The starting design was a helical minibinder of 73 residues, set against an ABC transporter ATP-binding protein from the Terrabacteria group (possibly a single domain of it).

Target sequence: MSIELVNVSKAFGETQVLRGLSERFAQGEAVCVMGRSGLGKTTLARIVMGLEKPDAGAVRGAKGKRFAAAFQEDRLVERLSAQGNLRFACGAALDEPRMAEAFAAVGLTPQDVEKPVGELSGGQRRRVALLRALMAPADVVVLDEPFKGLDEAARQAAAAYVRRMQAGRTLLCITHEEGDAALLGARVFRLPEAAEQQEGR

Starting design: MKERIERYQRELDELVRENDDEEFIEVIREIVREYSKEDAIEILWPLFISPRSQLLDPKHWKELDDIIVNLFQ

Predicted starting complex, target first:
């Protein structure tokens, strides 16, 4: 079932963030959400996930859906390894061969994955958070700038893995890089600026 | 039962909205005490999906990490 926004509006104080937004995310679709306002894109994602209530309009098709996400400011359990963090989100059913394949696909070495994630670089931790989101049980995966800060080789490897692991699930990827949509095989949805001021008064 | 999970998640969300970080951590300690490892994990792991994870004061976040590490032992 698709997730549908129907005339969704949202403001924080005097700042209108979404204004009468209607959009449809088909089941199994990959969509890159782009736009100048980071607050608008993040607010859209939160509304889709049911973590933020719209001021007007409706969200349809999201009820009962399981969501997994990787946001820029996500928390890992700092004292657990990458493997421990994946098992925490995925449970005991996540076996070692699947984890080893996932880590290899995103360029994490056996040495990287054995130490606490607090000892990893920022780029390594973002790869762990990405894997956590992809491997957790979910119907919809939401990724907020998942490739930011990665070098080009790491970015391409991570994107290739995301594309493989989507596996018929709905993927929403917030990005400011058009190249990410091509790597993911995703359509681009450009979020209009709700608070954009008309110049030429 | 899923109903218990939903009640705890609702309670934890309320405590976060009220900025009652100490009671938030105490409810988590109660969950770890009262449930099997597997059940506690099912209740707790969604807390690490933003934005919930971003609302805690960093000092309480470290305490939550300690609780989770001990649960895995």
């Amino acid at each position: 079932m698709s997730i549908e926004l129907v005339n969704v509006s949202k403001a924080f104080g005097e700042t209108q963030v979404l204004r009468g937004l209607s959009e449809r995310f088909a089941q199994g679709e990959a969509v890159c959400v782009m736009g100048r306002s980071g607050l608008g894109k993040t607010t859209l994602a939160r509304i889709v996930m049911g973590l933020e209530k719209p001021d007007a309009g409706a969200v349809r098709g999201a009820k009962g859906k399981r969501f997994a996400a990787a946001f820029q400011e996500d928390r890992l359990v700092e004292r657990l390894s990458a493997q421990g963090n994946l098992r925490f989100a995925c449970g005991a059913a996540l076996d070692e061969p699947r984890m080893a394949e996932a880590f290899a696909a995103v360029g994490l070495t056996p040495q990287d994955v054995e130490k606490p994630v607090g000892e990893l670089s920022g780029g390594q931790r973002r790869r762990v958070a990405l894997l956590r989101a992809l491997m957790a049980p979910a119907d919809v995966v939401v990724l907020d700038e998942p490739f930011k800060g990665l070098d080009e080789a790491a970015r391409q490897a991570a994107a290739a893995y995301v594309r493989r692991m989507q596996a018929g699930r709905t993927l929403l990827c917030i990005t400011h890089e058009e190249g990410d949509a091509a790597l993911l095989g995703a359509r681009v949805f450009r979020l209009p600026e709700a608070a954009e001021q008309q110049e030429g008064r | 039962m899923k109903e218990r999970i939903e009640r705890y998640q609702r309670e934890l969300d309320e405590l976060v909205r009220e900025n009652d970080d100490e009671e938030f951590i105490e409810v988590i300690r109660e969950i770890v005490r009262e449930y099997s490892k597997e059940d506690a994990i099912e209740i707790l792991w969604p807390l690490f999906i933003s934005p919930r994870s971003q609302l805690l004061d960093p000092k309480h976040w470290k305490e939550l990490d300690d609780i989770i590490v001990n649960l895995f032992q």

Every structure and outcome described here was computed, and none was measured in an experiment.

Helix 3 of the binder laid W45 and F48 against target F88, while R52 in helix 4 rested on target L51. Along helix 5, binder W61 met target R75, and binder D65, I68, V69 and F72 covered a patch formed by target V77, R79, L80, R87 and F88. Binder D66 added a salt bridge to target R79.

## Mutant 1: W45->Q + I49->A

In helix 3, W45 had leaned on target F88 and A89, whereas I49 had no lasting partner. With both replaced, predicted affinity increased greatly, and the mutant became the working design. Binder Q45 hydrogen-bonded to the backbone of target A89, which binder A49 just grazed, and binder Q54 gained a hydrogen bond to target R132. Less bulk may have let the binder settle better, though neither substitution can be credited alone.

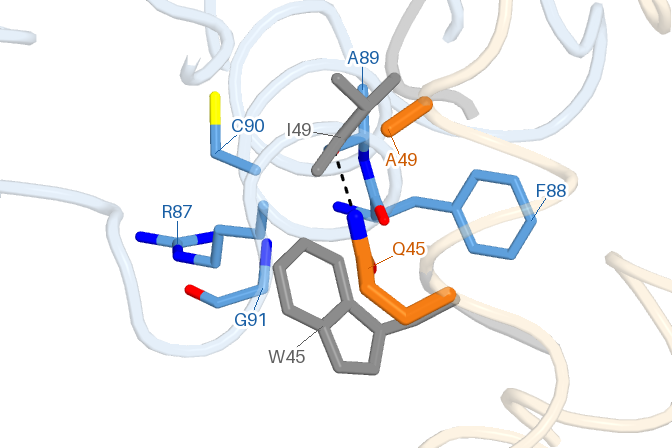
W45->Q + I49->A near target F88 and A89, with the old binder laid onto the new pose, old side chains in gray, new ones in orange and target residues in blue. Here and below, any dashes link polar atoms that lie close in one sampled model; the description keeps to bonds found in a majority of the models.

## Mutant 2: Q45->L

Leucine replaced the glutamine that bonded to the backbone of target A89. The change was predicted to be tolerated, without advantage, and Q45 stayed. Binder L45 lay against target F88, and binder A49 reached target R132. Nonpolar contact apparently made up for the hydrogen bond.

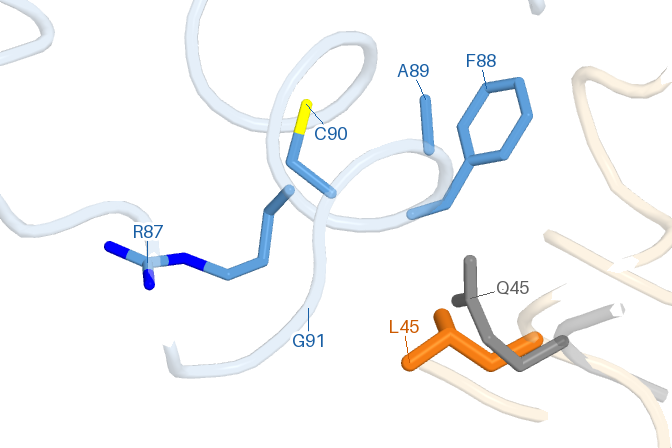
Q45->L beside target R87, F88 and A89.

## Mutant 3: W61->D + D65->V + V69->E

In helix 5, W61 had covered target R75 and L76, D65 had touched target V77 and bonded to the backbone of target E78, and V69 had met target R79. Computed binding went down sharply, and the mutant was set aside. No reliable pose emerged, so contacts cannot explain the result, although putting carboxylates in place of nonpolar side chains is a plausible cost.

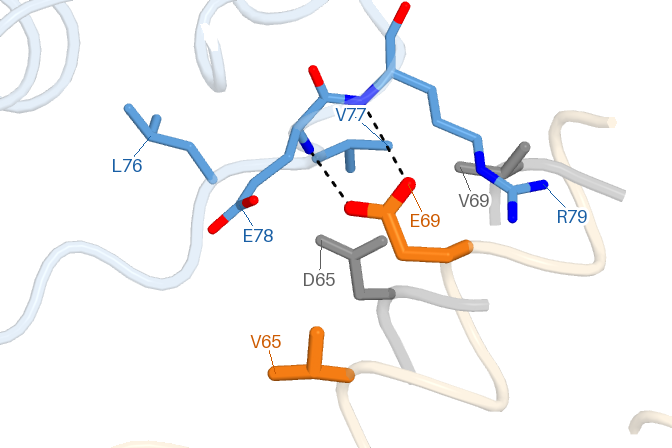
V69->E and D65->V with target V77, E78 and R79.

## Mutant 4: W61->E

Here the tryptophan over target R75 and L76 was changed alone. The mutant underperformed the working design in silico. Binder E61 formed a salt bridge with target R75 but no longer reached L76, and binder D65 lost its bond to the target backbone. A complementary charge seems to have been a poor exchange for a broad aromatic face.

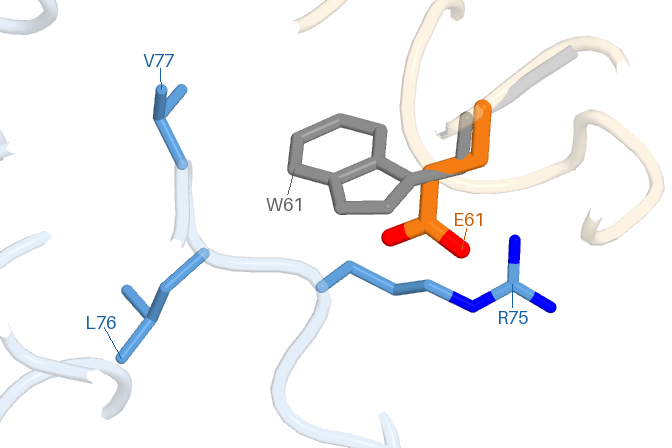
W61->E next to target R75, L76 and V77.

## Mutant 5: Q45->V + L56->Q

Q45 had bonded to the backbone of target A89, and the loop residue L56 had used its own backbone to bond to target R75. The pair was predicted to be severely damaging, and the binder could not be placed with confidence. A β-branched valine may suit helix 3 less well than glutamine or leucine, but this mutant did not separate the two substitutions.

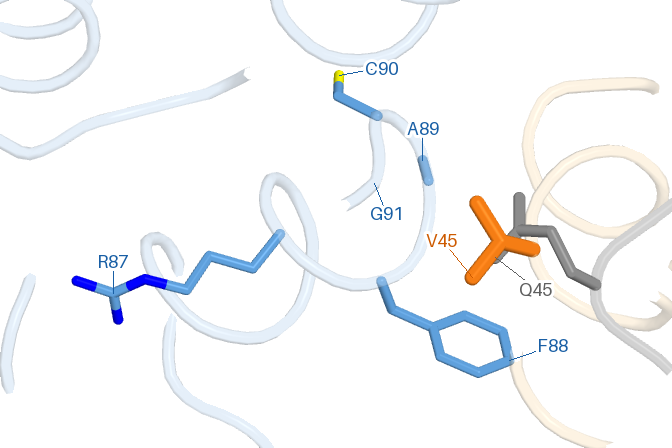
Q45->V near target F88 and A89.

## Mutant 6: P51->I + Q54->W + F72->M

In helix 4, P51 had nestled among target M49, F67, A68, A69 and F71, and Q54 had hydrogen-bonded to target A69, R75 and R132. In helix 5, F72 had touched target F88. Predicted affinity hardly moved, and the working design stood.

The pose shifted, with binder I51 keeping target A69 and F71, and W54 keeping only target R75. Binder M72 spread across target L80, R87 and F88, while binder A49 made a backbone-to-backbone bond with target A69. These gains may have offset the losses.

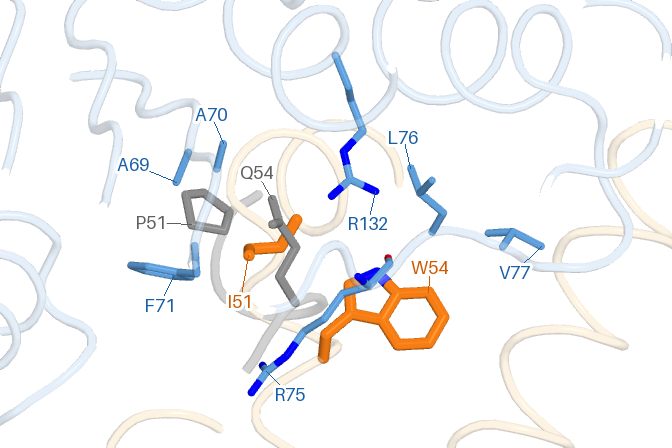
Q54->W and P51->I among target A69, F71, R75 and R132.

## Mutant 7: L56->P

Proline went into the loop position whose backbone bonded to target R75. This mutant was predicted to bind far more weakly. The pose moved, P56 found no stable contact, and binder Q54 lost its hydrogen bonds to target A69, R75 and R132. Proline lacks an amide hydrogen and restricts the backbone, and either property could have unsettled this segment.

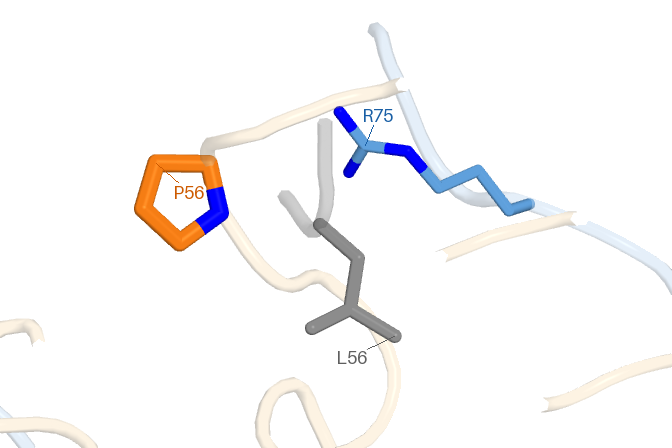
L56->P beside target R75, with the old binder laid onto the new pose.

## Mutant 8: Q54->I

The side chain of Q54 had linked target R132 and the backbone of target A69 while lying on F71 and R75. With isoleucine, predicted affinity decreased. I54 kept the contact with target F71 and its own backbone bond to target R75, but the side-chain hydrogen bonds disappeared. Their loss probably mattered, and the shifted pose of mutant 6 may have masked a similar cost.

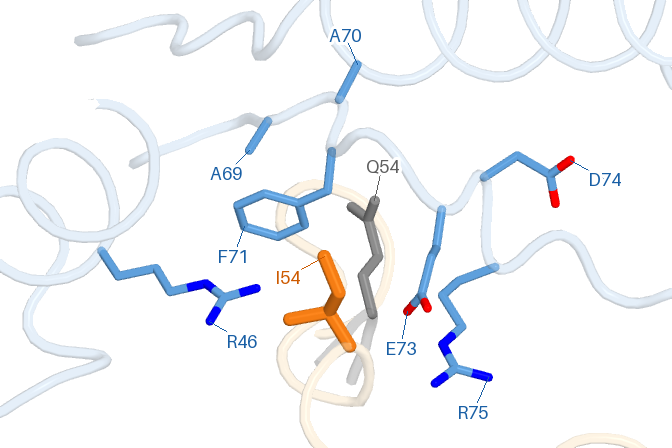
Q54->I with target A69, F71 and R75.

## Mutant 9: L55->H + V69->T

L55 in helix 4 had sat against target R46, L51 and F71, and V69 against target R79. Computed binding stayed level, and neither substitution was kept. Binder H55 retained target R46 and L51, and T69 still met target R79, suggesting that both sites can accept some polarity.

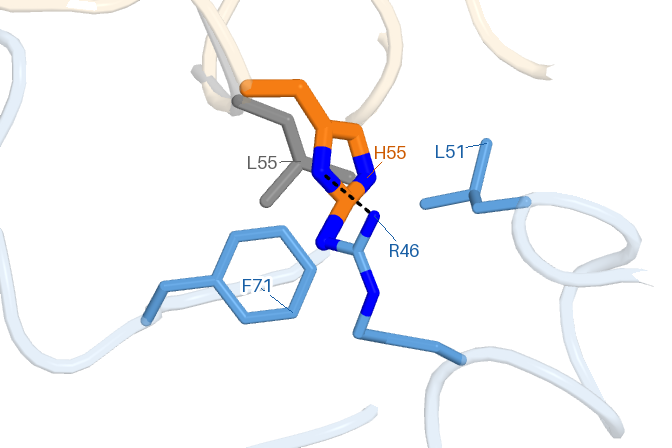
L55->H among target R46, L51 and F71.

## Mutant 10: P51->L + D65->V + V69->I

P51 had occupied the nonpolar patch around target F67 and F71, D65 had engaged target V77 and E78, and V69 had touched target R79. In silico, the mutant underperformed by a wide margin. The new side chains preserved the packing, but the hydrogen bonds from binder positions 65 and 54 to the backbones of target E78 and A69 were gone. Leucine may have wedged helix 4 out of place, although the contacts do not single out a cause.

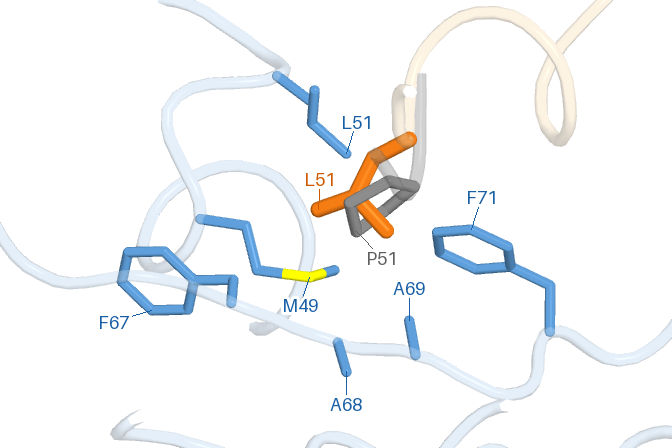
Binder P51->L against target M49, L51, F67 and F71.

## Mutant 11: I68->Q

I68 in helix 5 had spanned target V77 and F88. Glutamine there was predicted to be damaging. It held on to target F88 only, and binder Q54 and L56 lost their backbone bonds to target R75. A polar amide probably fits poorly between these hydrophobic side chains.

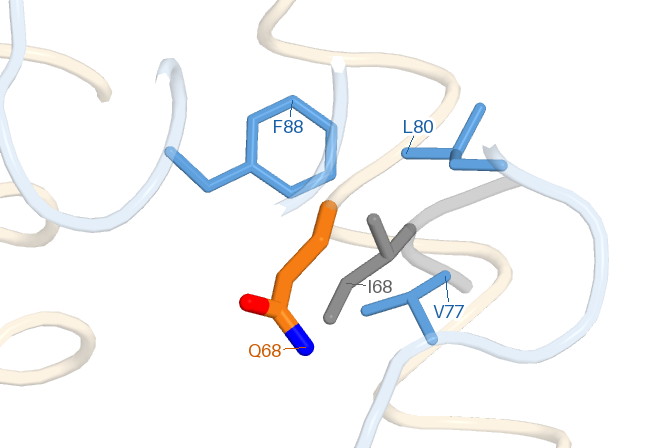
I68->Q near target V77, L80 and F88.

## Mutant 12: Q54->F + W61->Q

Q54 had supplied hydrogen bonds to target A69, R75 and R132, and W61 had lain across target R75 and L76. Computed binding went down. Binder F54 stayed on target F71 and R75 without the side-chain bonds, while Q61 bonded to target R75 but left L76. Each loss resembled one seen with a single substitution at that position, so both may have contributed.

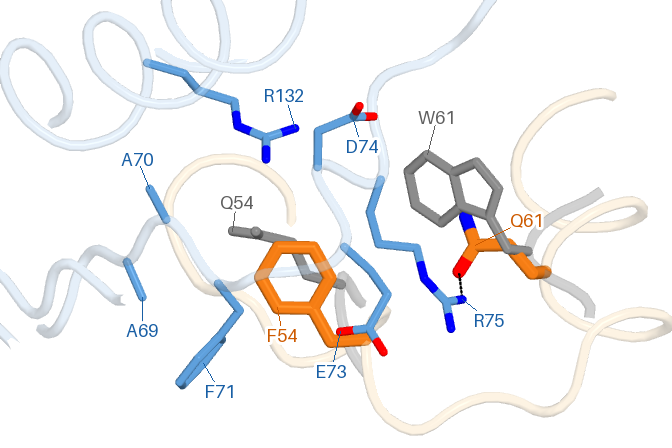
Q54->F + W61->Q with target A69, F71, R75 and R132.

## Mutant 13: R52->A

R52 in helix 4 had rested on target L51. Cut back to alanine, it gave a binder predicted to bind much more tightly, which became the working design. A52 scarcely reached the target, but in helix 1, D13 and V16 now met target L51, and R17 bonded to the backbone of target G50. The long, charged arginine may have hindered that approach. Similar helix 1 contacts had appeared in less favorable mutants, however, so they are unlikely to be the whole explanation.

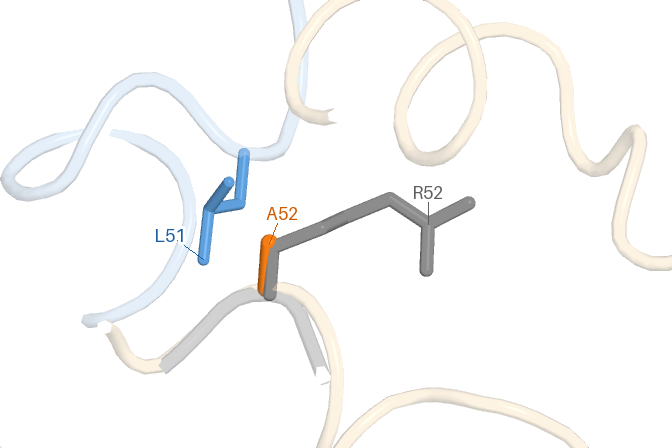
R52->A beside target L51.

## Mutant 14: A49->G

In the new working design, the methyl group of A49 sat on target A89. Removing it left predicted affinity essentially unchanged, and alanine was retained. G49 only brushed target F67, A68, A89 and A136, so the methyl contact seems to have contributed little.

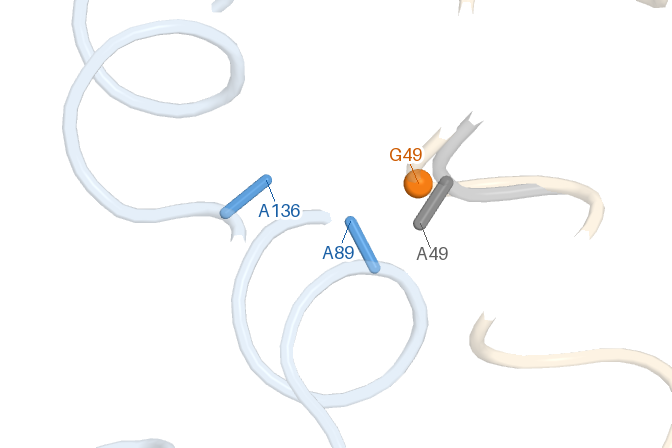
A49->G near target A89 and A136.

## Mutant 15: P58->D

P58 in helix 5 had made only glancing contact with target R75. Aspartate performed about equally in silico and was not adopted. It formed a salt bridge with target R75 but also lay close to target E73, so attraction and repulsion may have cancelled.

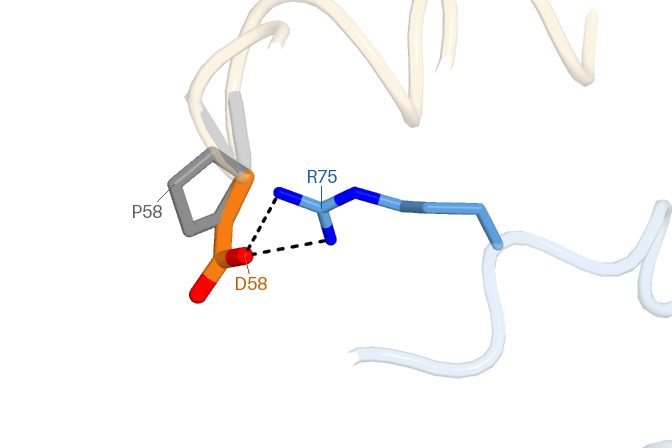
P58->D next to target R75.

## Mutant 16: W61->F + D65->G + F72->L

W61 had covered target R75 and L76 and, in this working design, bonded to the L76 backbone. D65 had engaged target V77 and E78, and F72 had touched target F88. The combination was predicted to be advantageous and was carried forward.

Binder F61 kept the packing without the hydrogen bond, G65 hardly met target V77, and L72 reached both target L80 and F88. Binder L44, P58 and V69 gained contacts with target F88, R75 and L80, respectively, while I68 lost target V77. Smaller side chains may have let helix 5 reseat, but their separate effects are unknown.

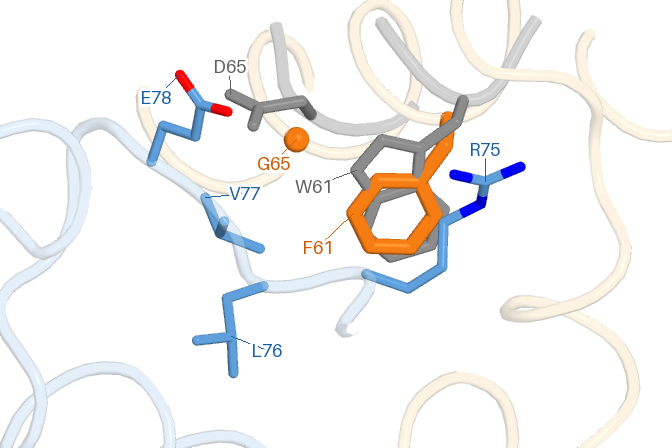
W61->F and D65->G along target R75, L76, V77 and E78.

## Mutant 17: D13->V + L55->Q + L56->Q

D13 had touched target L51, L55 had lain on target R46, L51 and F71, and the backbone of L56 had bonded to target R75. Computed binding held steady, so the working design was unchanged. Binder V13 made little contact, Q55 hydrogen-bonded to target R46, and Q56 preserved the backbone bond. Position 56 thus appeared to work through its main chain, which casts suspicion on Q45->V in mutant 5.

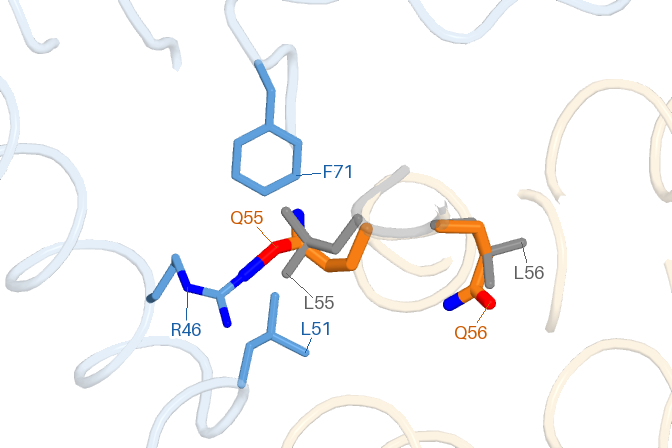
L55->Q and L56->Q with target R46, L51 and F71.

## Mutant 18: F61->K

Lysine replaced the ring lying over target R75 and L76. Predicted affinity decreased steeply, and phenylalanine stayed. K61 touched only target R75, and binder L44 and P58 lost their contacts with target F88 and R75. The likely costs were the missing aromatic surface and a positive charge placed beside arginine.

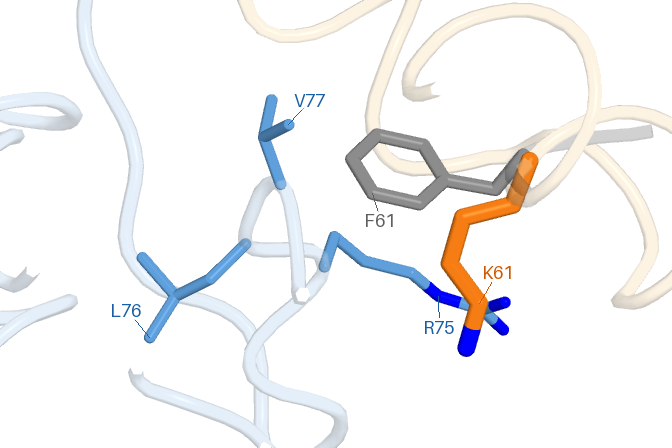
F61->K beside target R75, L76 and V77.

## The final design

The best design overall was mutant 16, predicted to bind far more tightly than the start. It carried W45->Q + I49->A + R52->A + W61->F + D65->G + F72->L, and its interface was modelled with confidence.

Final sequence: MKERIERYQRELDELVRENDDEEFIEVIREIVREYSKEDAIEILQPLFASPASQLLDPKHFKELGDIIVNLLQ

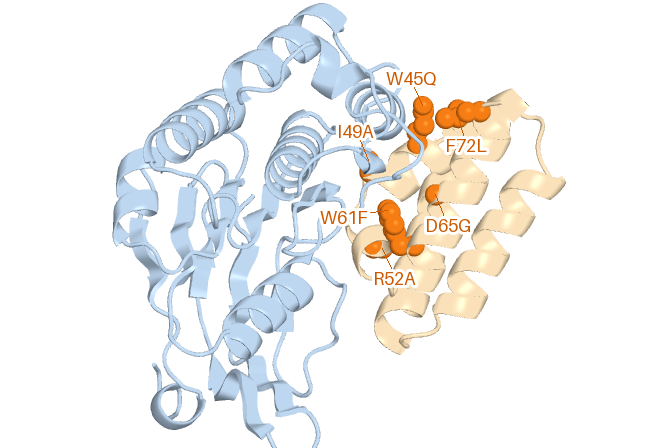
The whole final complex, with the target in pale blue, the binder in pale orange and side chains that differ from the start as orange spheres.

## What the target wants from a binder

The predictions favored an aromatic ring at binder position 61, over target R75 and L76, and glutamine at 54, linking target A69 and R132. They also favored a backbone at 56 able to bond to target R75. No variant improved on binder P51 in the nonpolar patch near target F71. Around target L80 and F88, the best model placed the hydrophobic binder residues L44, F48, I68, V69 and L72, and position 45 accepted glutamine or leucine. Alanine was strongly preferred to arginine at 52, alanine or glycine served at 49, and glycine at 65 belonged to a favorable combination. Positions 55 and 58 allowed polar replacements.

The predictions argued against a charge of either sign at binder position 61, proline at 56, isoleucine at 54 and glutamine at 68. Valine at 45 or 65 also deserves caution, though it appeared only alongside other substitutions. New salt bridges to target R75 brought no predicted gain, whereas every improvement came from mutants that trimmed bulky side chains while keeping the main hydrophobic patches covered.